# Mutational analysis of an antibody Fv designed against a bacterial MaoC family dehydratase

The target, a bacterial MaoC family dehydratase, has the sequence: MDLYAVGDHAEFAKTVTDFDVYGFAGIVGDFYGVHVNEEYAKKTRFERRIAQGALSVGFLATVMGYMAAKAPNPGAVSYRYDITFTAPVYMGDTVTARLVLERKDEERNTCVFAASVTNQDGKVVAQGQTYLKVL

The starting Fv has the sequence: VH: EVQLVQSGAEVKKPGSSVKVSCKASGGTLGYNTISWVRQAPGQGLEWMGGIDLFTDTTNYAQKFQGRVTITADESTSTAYMELSSLRSEDTAVYYCARSPPDPAKPHIWGQGTLVTVSS VL: NFMLTQPHSVSESPGKTVTISCTRSSGSIGSASVYWYQQRPGSAPTTVIYRNNKRPSGVPDRFSGSIDSSSNSASLTISGLKTEDEADYYCQSFDSTTNYLVFGGGTKLTVL

Modelled complex:
Amino acid sequence: MDLYAVGDHAEFAKTVTDFDVYGFAGIVGDFYGVHVNEEYAKKTRFERRIAQGALSVGFLATVMGYMAAKAPNPGAVSYRYDITFTAPVYMGDTVTARLVLERKDEERNTCVFAASVTNQDGKVVAQGQTYLKVL
Amino acid sequence: EVQLVQSGAEVKKPGSSVKVSCKASGGTLGYNTISWVRQAPGQGLEWMGGIDLFTDTTNYAQKFQGRVTITADESTSTAYMELSSLRSEDTAVYYCARSPPDPAKPHIWGQGTLVTVSS
Amino acid sequence: NFMLTQPHSVSESPGKTVTISCTRSSGSIGSASVYWYQQRPGSAPTTVIYRNNKRPSGVPDRFSGSIDSSSNSASLTISGLKTEDEADYYCQSFDSTTNYLVFGGGTKLTVL
């Protein structure tokens, strides 16, 4: 717990590609047409294929891994993601997943992070909180 | 290819209101933000507000808060901007704009609507 | 909220290179993409640079955009200046907390 201070932050940025979306579909089984079928997606209000919302949670999990790595033996684990999706993510968008430590619970050895995923125009595409247990 | 087609020029008296339309042609309004921007004669571009069609929320520039109302009718693929209590300084060209779904392409702009406020 | 500051005017001779700056007052210039618009007298603005450094189809490759995080600014560079480049130029970015468009005050380019 002493290695975590309120205001600690980290981020991860990546351009979202067809490989990411189709690979994620293959891993989790989310082949909904708006993600993998361009002819289907063209007929929706999205106008093109969009990434699965859960992919952005995956980028936040990458940053949670950075935070967990700070913990001394025996380490830390995430136990809750509370995320709202606020905009679509298209292939070719560059997103930045960011965590900022907003509070600590010394009695429970937990850290709560403010979470955001923003695109190249600064638009928030996902936001909420993530929760880490320091073991 | 989606184009934004705006309503025609208007001449208004001080104290009245104007409602400018912005229709998506060749598609829909999409789920991206529709922004309204104006330009007074000889002046720069000024953001007035926008509507986020994914979350159904609006944001207005502080200067226009209380005088501007931005709406969308998704059944007709048309966004609207209404500006009330018009003054002569509201004489401007009014534009609508949205981001495209393709990040490799620039924003889509309407052709502009001239609103003249005179006695 | 932040402001984008541009020089009021710049001028240069045909065939030369001009750079128009766009300085962000608070927060990082890199936190949101920068767009550049060209406006000729009596005409609507058109996009010449989007997402920092990309050109729309039909925009000559003598137009380029860049970001300088050390000066917290963006730049539009026009090389091989032509008389047809004489116009007003606006930069634009986004306020990530409100998703607002923020415009620079504009720069009048004169080609002498």

Binder residues are labelled HC (heavy chain) or LC (light chain) and numbered sequentially along each chain. All structures and binding effects are computed rather than measured, and may be mistaken.

The site consists mostly of loops. Target Phe46, Thr86, Ala87 and Pro88 form a largely nonpolar patch under HC Phe54, and the heavy chain also meets the charged target residues Arg45, Glu47 and Arg48. The light chain lies against the target loop from Gln120 to Lys123. Each round is compared with the parent sequence, the best design up to that point.

1. For this binder, HC Thr55→Ile/HC Pro103→Ser is predicted to hinder binding severely. In the parent sequence, the threonine rests against target Thr86 and the proline against target Gly92. The variant cannot be placed reliably on the target, so its contacts are unknown, and it is discarded.

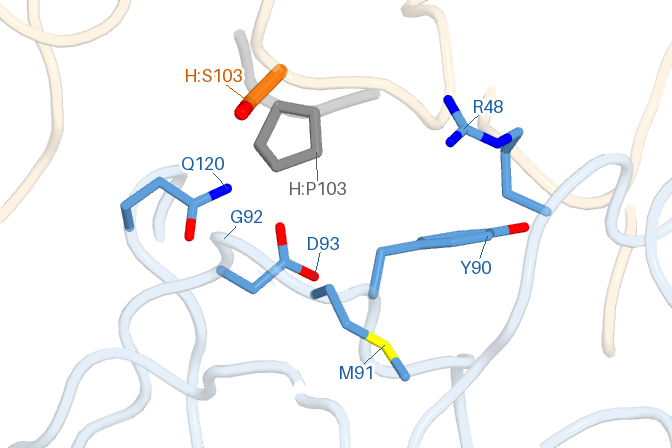
HC Pro103→Ser near target Tyr90, Gly92 and Asp93, with the old side chain in gray, the new one in orange and target residues in blue. Each close-up shows one of several predicted models, with close polar atoms joined by dashes; the text follows the consensus of the predictions, so the two can differ.

2. With HC Pro103→His/LC Arg51→Gln, predicted affinity is diminished versus the parent sequence. The original residues contact target Gly92 and Gln120, respectively. Losing the rigidity of proline or the reach of arginine could matter, but the variant yields no dependable structure and is dropped.

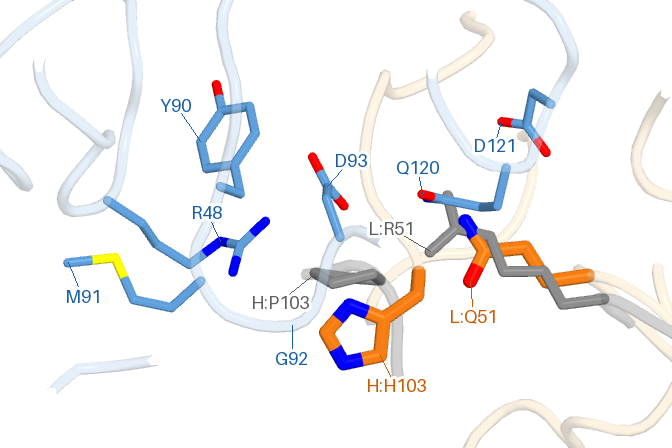
HC Pro103→His/LC Arg51→Gln with target Gly92, Gln120 and Asp121.

3. After HC Thr33→Ala/HC Pro103→Ser, the computed affinity is much lower, and the parent sequence stands. Alanine lacks the hydroxyl that hydrogen-bonds to target Lys123, while serine may loosen CDR-H3 beside target Gly92. The bound arrangement is too uncertain to confirm either explanation.

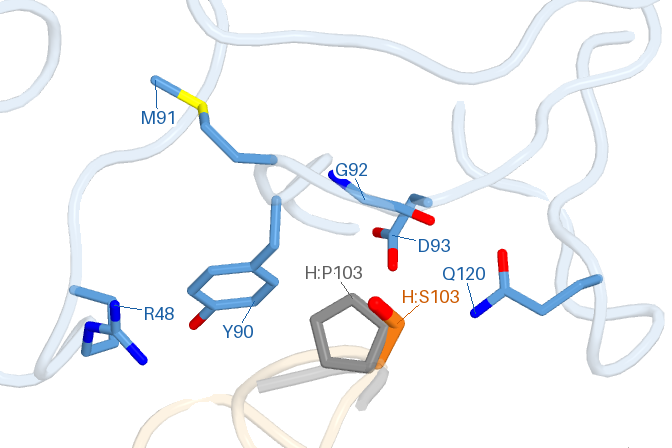
HC Pro103→Ser beside target Tyr90, Met91 and Gly92.

4. If HC Tyr31→Gln/LC Phe94→Arg is introduced, binding is expected to weaken sharply. Two aromatic rings disappear, one from target Arg45 and Phe46 and the other from target Asp121. Flexible polar chains may cover these surfaces poorly, although no trustworthy complex emerges. Neither mutation is kept.

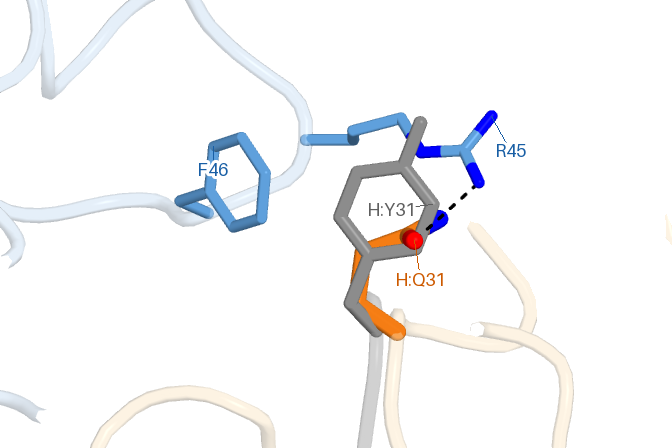
HC Tyr31→Gln with target Arg45 and Phe46.

5. For this binder, HC Pro103→Leu/LC Ser96→Asp greatly hinders modelled binding and is set aside. The original residues lie against target Gly92 and Gly122, respectively. The aspartate might be repelled by nearby target Asp121, but the variant's placement is unresolved.

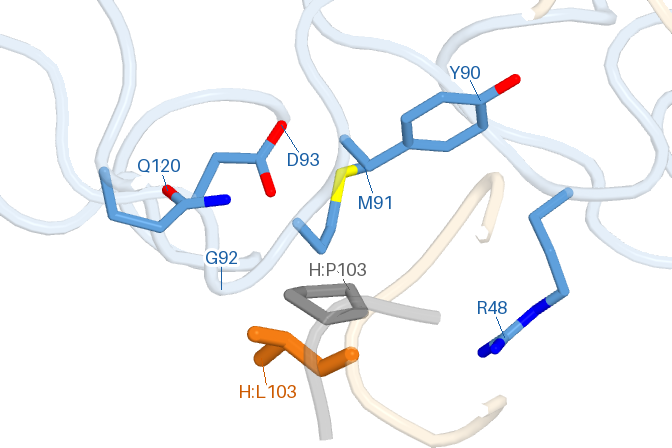
HC Pro103→Leu near target Tyr90, Gly92 and Asp93.

6. HC Leu53→Phe/LC Ala32→Leu leaves predicted affinity diminished, so the parent sequence remains. HC Leu53 only grazes target Arg45, as LC Ala32 does target Gln120 to Gly122. Both replacements are larger and may not fit, a tentative reading without a reliable model.

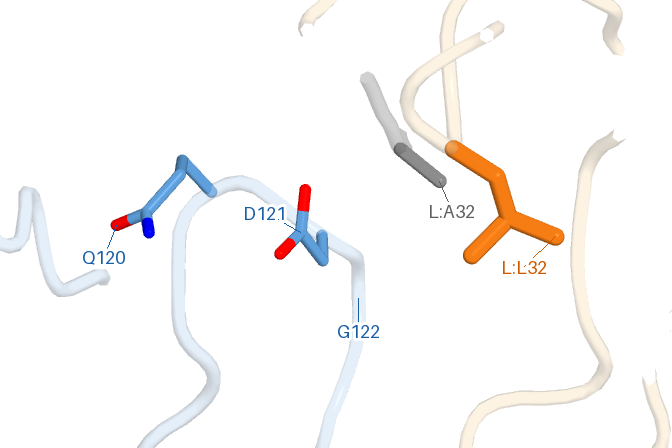
LC Ala32→Leu with target Gln120, Asp121 and Gly122.

7. After HC Tyr31→Trp/HC Arg98→Tyr, the predicted affinity is far lower. Tyrosine cannot reproduce the arginine's salt bridge to target Glu47, and tryptophan may be too bulky against target Arg45 and Phe46. The new contacts cannot be established, and the pair is rejected.

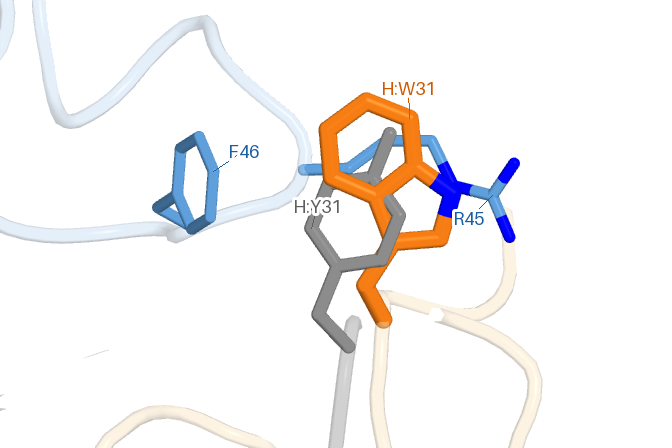
HC Tyr31→Trp with target Arg45 and Phe46.

8. If HC Asp102→Asn/LC Phe94→Leu is introduced, binding is expected to improve. HC Asn102 still lies against target Arg48 but gives up the salt bridge. Whereas LC Phe94 contacts only target Asp121, the leucine also reaches Gly122 and Lys123, although LC Asn99 loses contact with that lysine. A branched aliphatic chain may follow this loop better than a flat ring, but the two mutations' effects are not separated. Both enter the parent sequence.

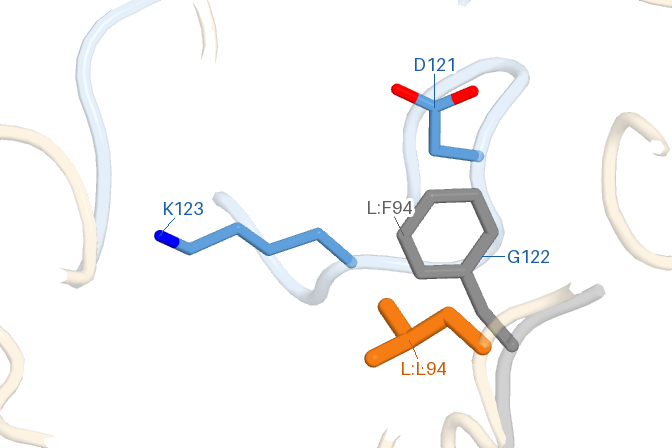
LC Phe94→Leu with target Asp121, Gly122 and Lys123.

9. For this binder, HC Phe54→Tyr/HC Ser99→Arg/LC Ser31→Arg is predicted to be roughly binding-neutral. HC Tyr54 keeps the nonpolar patch and adds target Phe85. HC Arg99 forms salt bridges to target Asp93 and Asp121 where serine has no lasting contact, and HC Pro103 also reaches that Asp93. However, LC Arg31 approaches the target's Arg98, and repulsion may offset these gains. The parent sequence is unchanged.

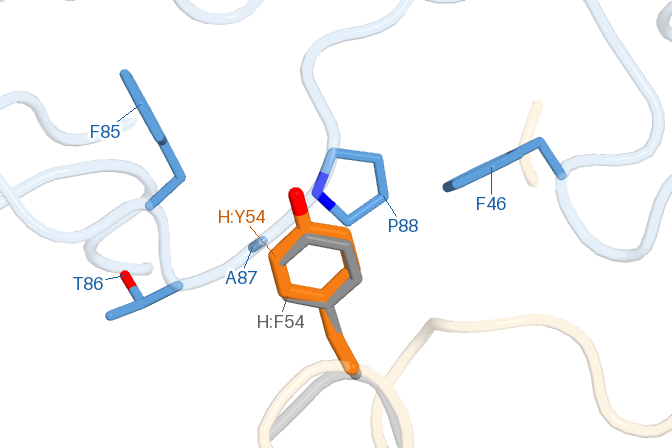
HC Phe54→Tyr with target Phe46 and Phe85 to Pro88.

10. With HC Leu53→Trp/HC Arg98→Tyr/HC Asn102→Gln, computed affinity is greatly diminished, and the variant is dropped. Side chains beside target Arg45 and Arg48 grow, and the charge paired with target Glu47 is removed. No credible complex results, but the parallel with round 7 suggests that tyrosine replaces HC Arg98 poorly.

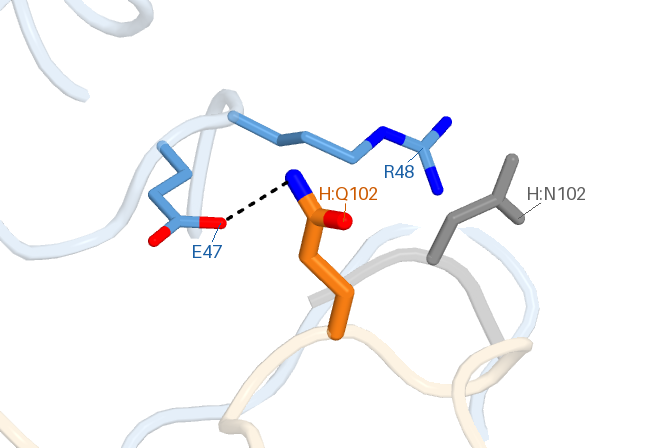
HC Asn102→Gln with target Glu47 and Arg48.

11. After HC Gly30→Glu/HC Tyr31→Trp/LC Leu94→His, the modelled affinity is much lower. The glycine's backbone hydrogen-bonds to target Arg45, the tyrosine covers target Arg45 and Phe46, and the leucine spans target Asp121 to Lys123. Added bulk or polarity could disturb any of these, and the variant's geometry is undetermined. None is retained.

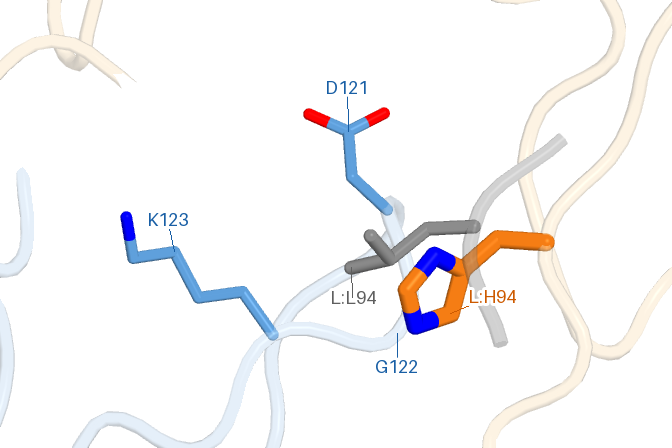
LC Leu94→His with target Asp121, Gly122 and Lys123.

12. If HC Leu29→Phe/HC Phe54→Tyr/LC Ser31→Arg is introduced, binding is predicted to improve, and all three are carried forward. The contacts do not explain the gain. HC position 29 has no persistent contact before or after, HC Tyr54 covers the same patch as phenylalanine, and LC position 31 still only brushes target Gln120 and Gly122. Indeed, HC Thr33 loses its hydrogen bond to target Lys123, while HC Arg98 and HC Pro101 release target Glu47.

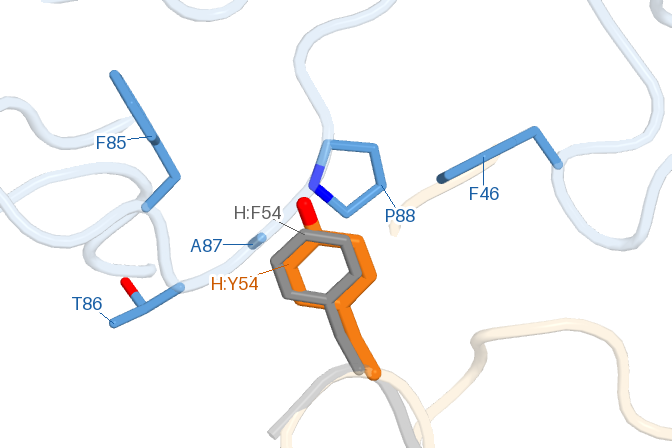
HC Phe54→Tyr beside target Phe46, Thr86, Ala87 and Pro88.

13. For this binder, HC Tyr54→Phe/LC Ala32→Pro strongly hinders predicted binding and is not adopted. Phenylalanine preserves the tyrosine's contacts, while proline presses more closely than alanine on target Asp121 and Gly122. Target Lys123 regains its hydrogen bond with HC Thr33 but loses LC Leu94. Proline's constrained backbone may distort CDR-L1, though its effect is not isolated.

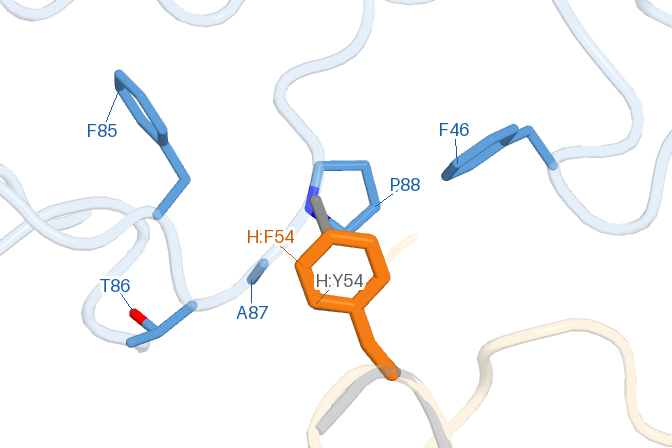
HC Tyr54→Phe with target Phe46 and Phe85 to Pro88.

14. With HC Asn32→Ser/HC Pro106→Gly/LC Thr97→Ser, computed affinity is improved over the parent sequence. None of these positions contacts the target consistently, before or after. Elsewhere, HC Arg98 recovers its salt bridge to target Glu47, and LC Ser96 exchanges packing against target Gly122 for a hydrogen bond to its backbone. The benefit is plausibly indirect, through loop shape, and all three mutations are kept.

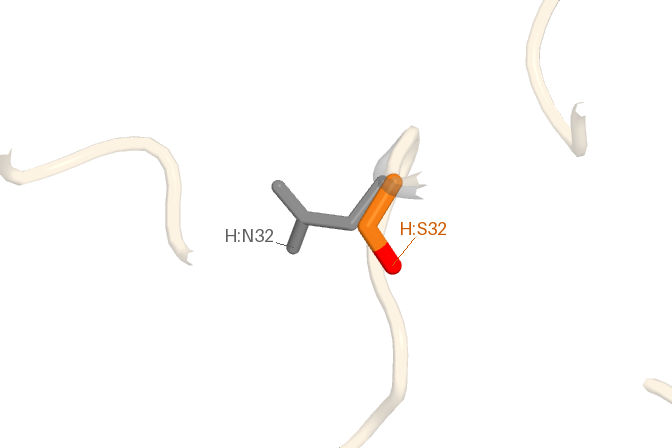
HC Asn32→Ser, with no target residue near enough to be drawn.

15. After HC Gly30→Tyr/HC Asp52→Ser/HC Asn102→Ser, the expected affinity is far lower. HC Ser52 cannot form the salt bridge to target Lys123, and replacing glycine may disturb the backbone bond to target Arg45. HC Asn102 by now only skims target Arg48. The variant has no well-defined binding mode and is discarded.

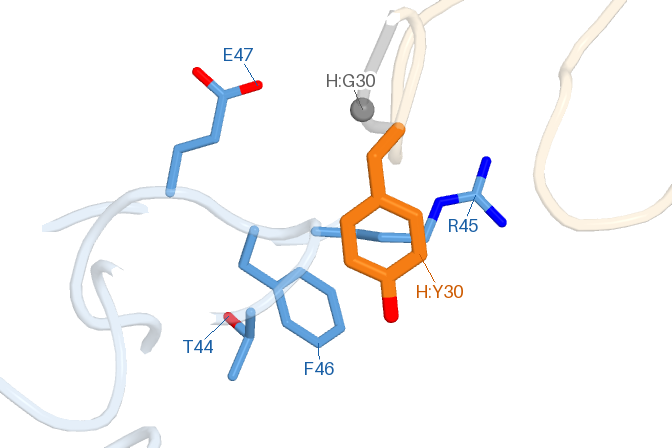
HC Gly30→Tyr, laid onto the earlier design's pose, with target Thr44 to Glu47.

16. If HC Tyr31→Phe/HC Tyr54→Phe/LC Ala32→Gly is introduced, predicted binding stays about the same, and the parent sequence stands. Both rings keep their contacts and glycine remains as peripheral as alanine, although LC Arg51 no longer nestles against target Asp121. The two hydroxyls thus appear dispensable, which points to proline as the likelier liability in round 13.

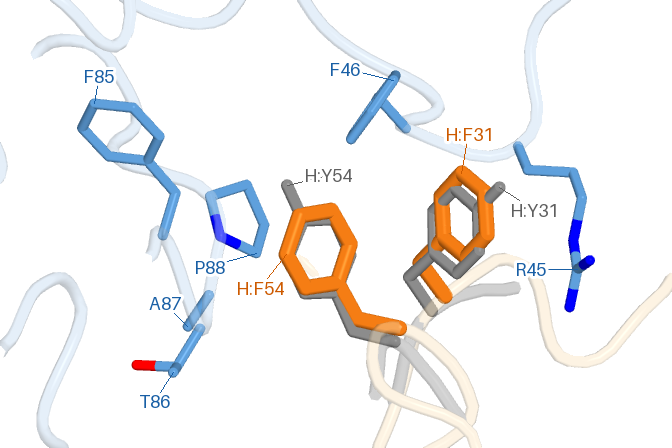
HC Tyr54→Phe/HC Tyr31→Phe with target Arg45, Phe46 and Phe85 to Pro88.

17. For this binder, HC Leu53→Arg/HC Tyr54→Gln is predicted to hinder binding greatly and is rejected. HC Arg53 brings a positive charge close to target Arg45, while HC Gln54 retains only target Ala87 from the nonpolar patch. HC Gly30 loses its bond to target Arg45 and LC Arg51 its packing against target Asp121, although HC Pro101 gains target Arg48. Repulsion and lost aromatic packing may both contribute.

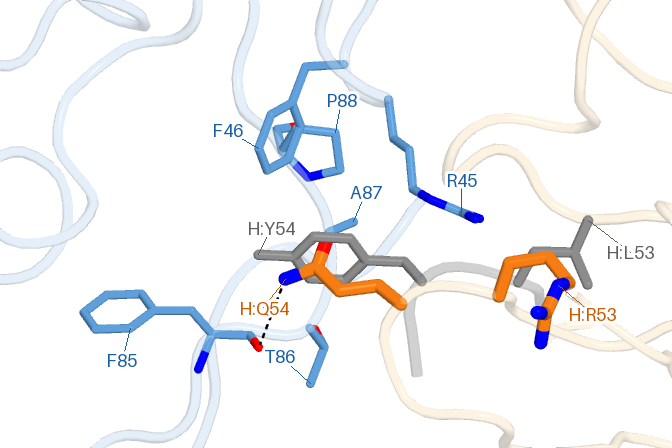
HC Tyr54→Gln/HC Leu53→Arg with target Arg45, Phe46 and Ala87.

The best design is that of round 14, which has a confidently modelled interface and is predicted to bind far better than the start. It carries HC Leu29→Phe/Asn32→Ser/Phe54→Tyr/Asp102→Asn/Pro106→Gly and LC Ser31→Arg/Phe94→Leu/Thr97→Ser.

Its sequence is: VH: EVQLVQSGAEVKKPGSSVKVSCKASGGTFGYSTISWVRQAPGQGLEWMGGIDLYTDTTNYAQKFQGRVTITADESTSTAYMELSSLRSEDTAVYYCARSPPNPAKGHIWGQGTLVTVSS VL: NFMLTQPHSVSESPGKTVTISCTRSSGSIGRASVYWYQQRPGSAPTTVIYRNNKRPSGVPDRFSGSIDSSSNSASLTISGLKTEDEADYYCQSLDSSTNYLVFGGGTKLTVL

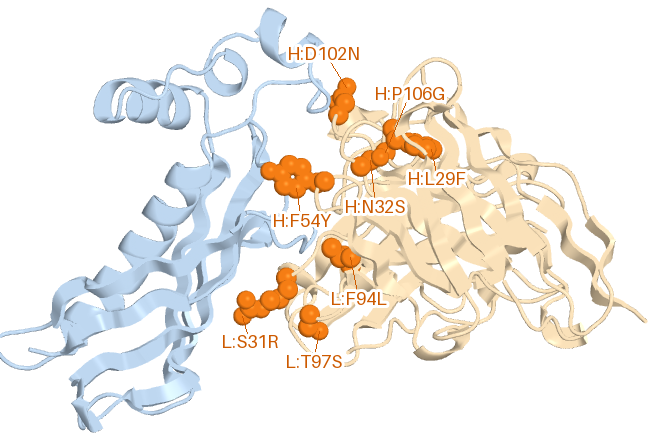
The final complex, with the target in pale blue, the binder in pale orange and side chains that differ from the start as orange spheres.

For this target, the predictions favor tyrosine or phenylalanine at HC 31, against target Arg45 and Phe46, and at HC 54, over target Phe46 and Thr86 to Pro88. They favor keeping complementary charges: HC Asp52 with target Lys123, HC Glu74 with target Arg45, HC Arg98 with target Glu47 and LC Arg51 with target Asp121. The charge at HC 102 appears expendable. Along target Gln120 to Lys123, the preferred design combines leucine at LC 94 with hydrogen bonds from LC Ser33, LC Tyr35 and LC Ser96.

The predictions disfavor replacing HC Gly30 or HC Pro103, placing tryptophan or glutamine at HC 31, adding bulk or positive charge at HC 53, and removing the ring at HC 54. At LC 32, alanine or glycine fares better than leucine or proline. Because every round combines mutations, each preference for a single position remains an inference.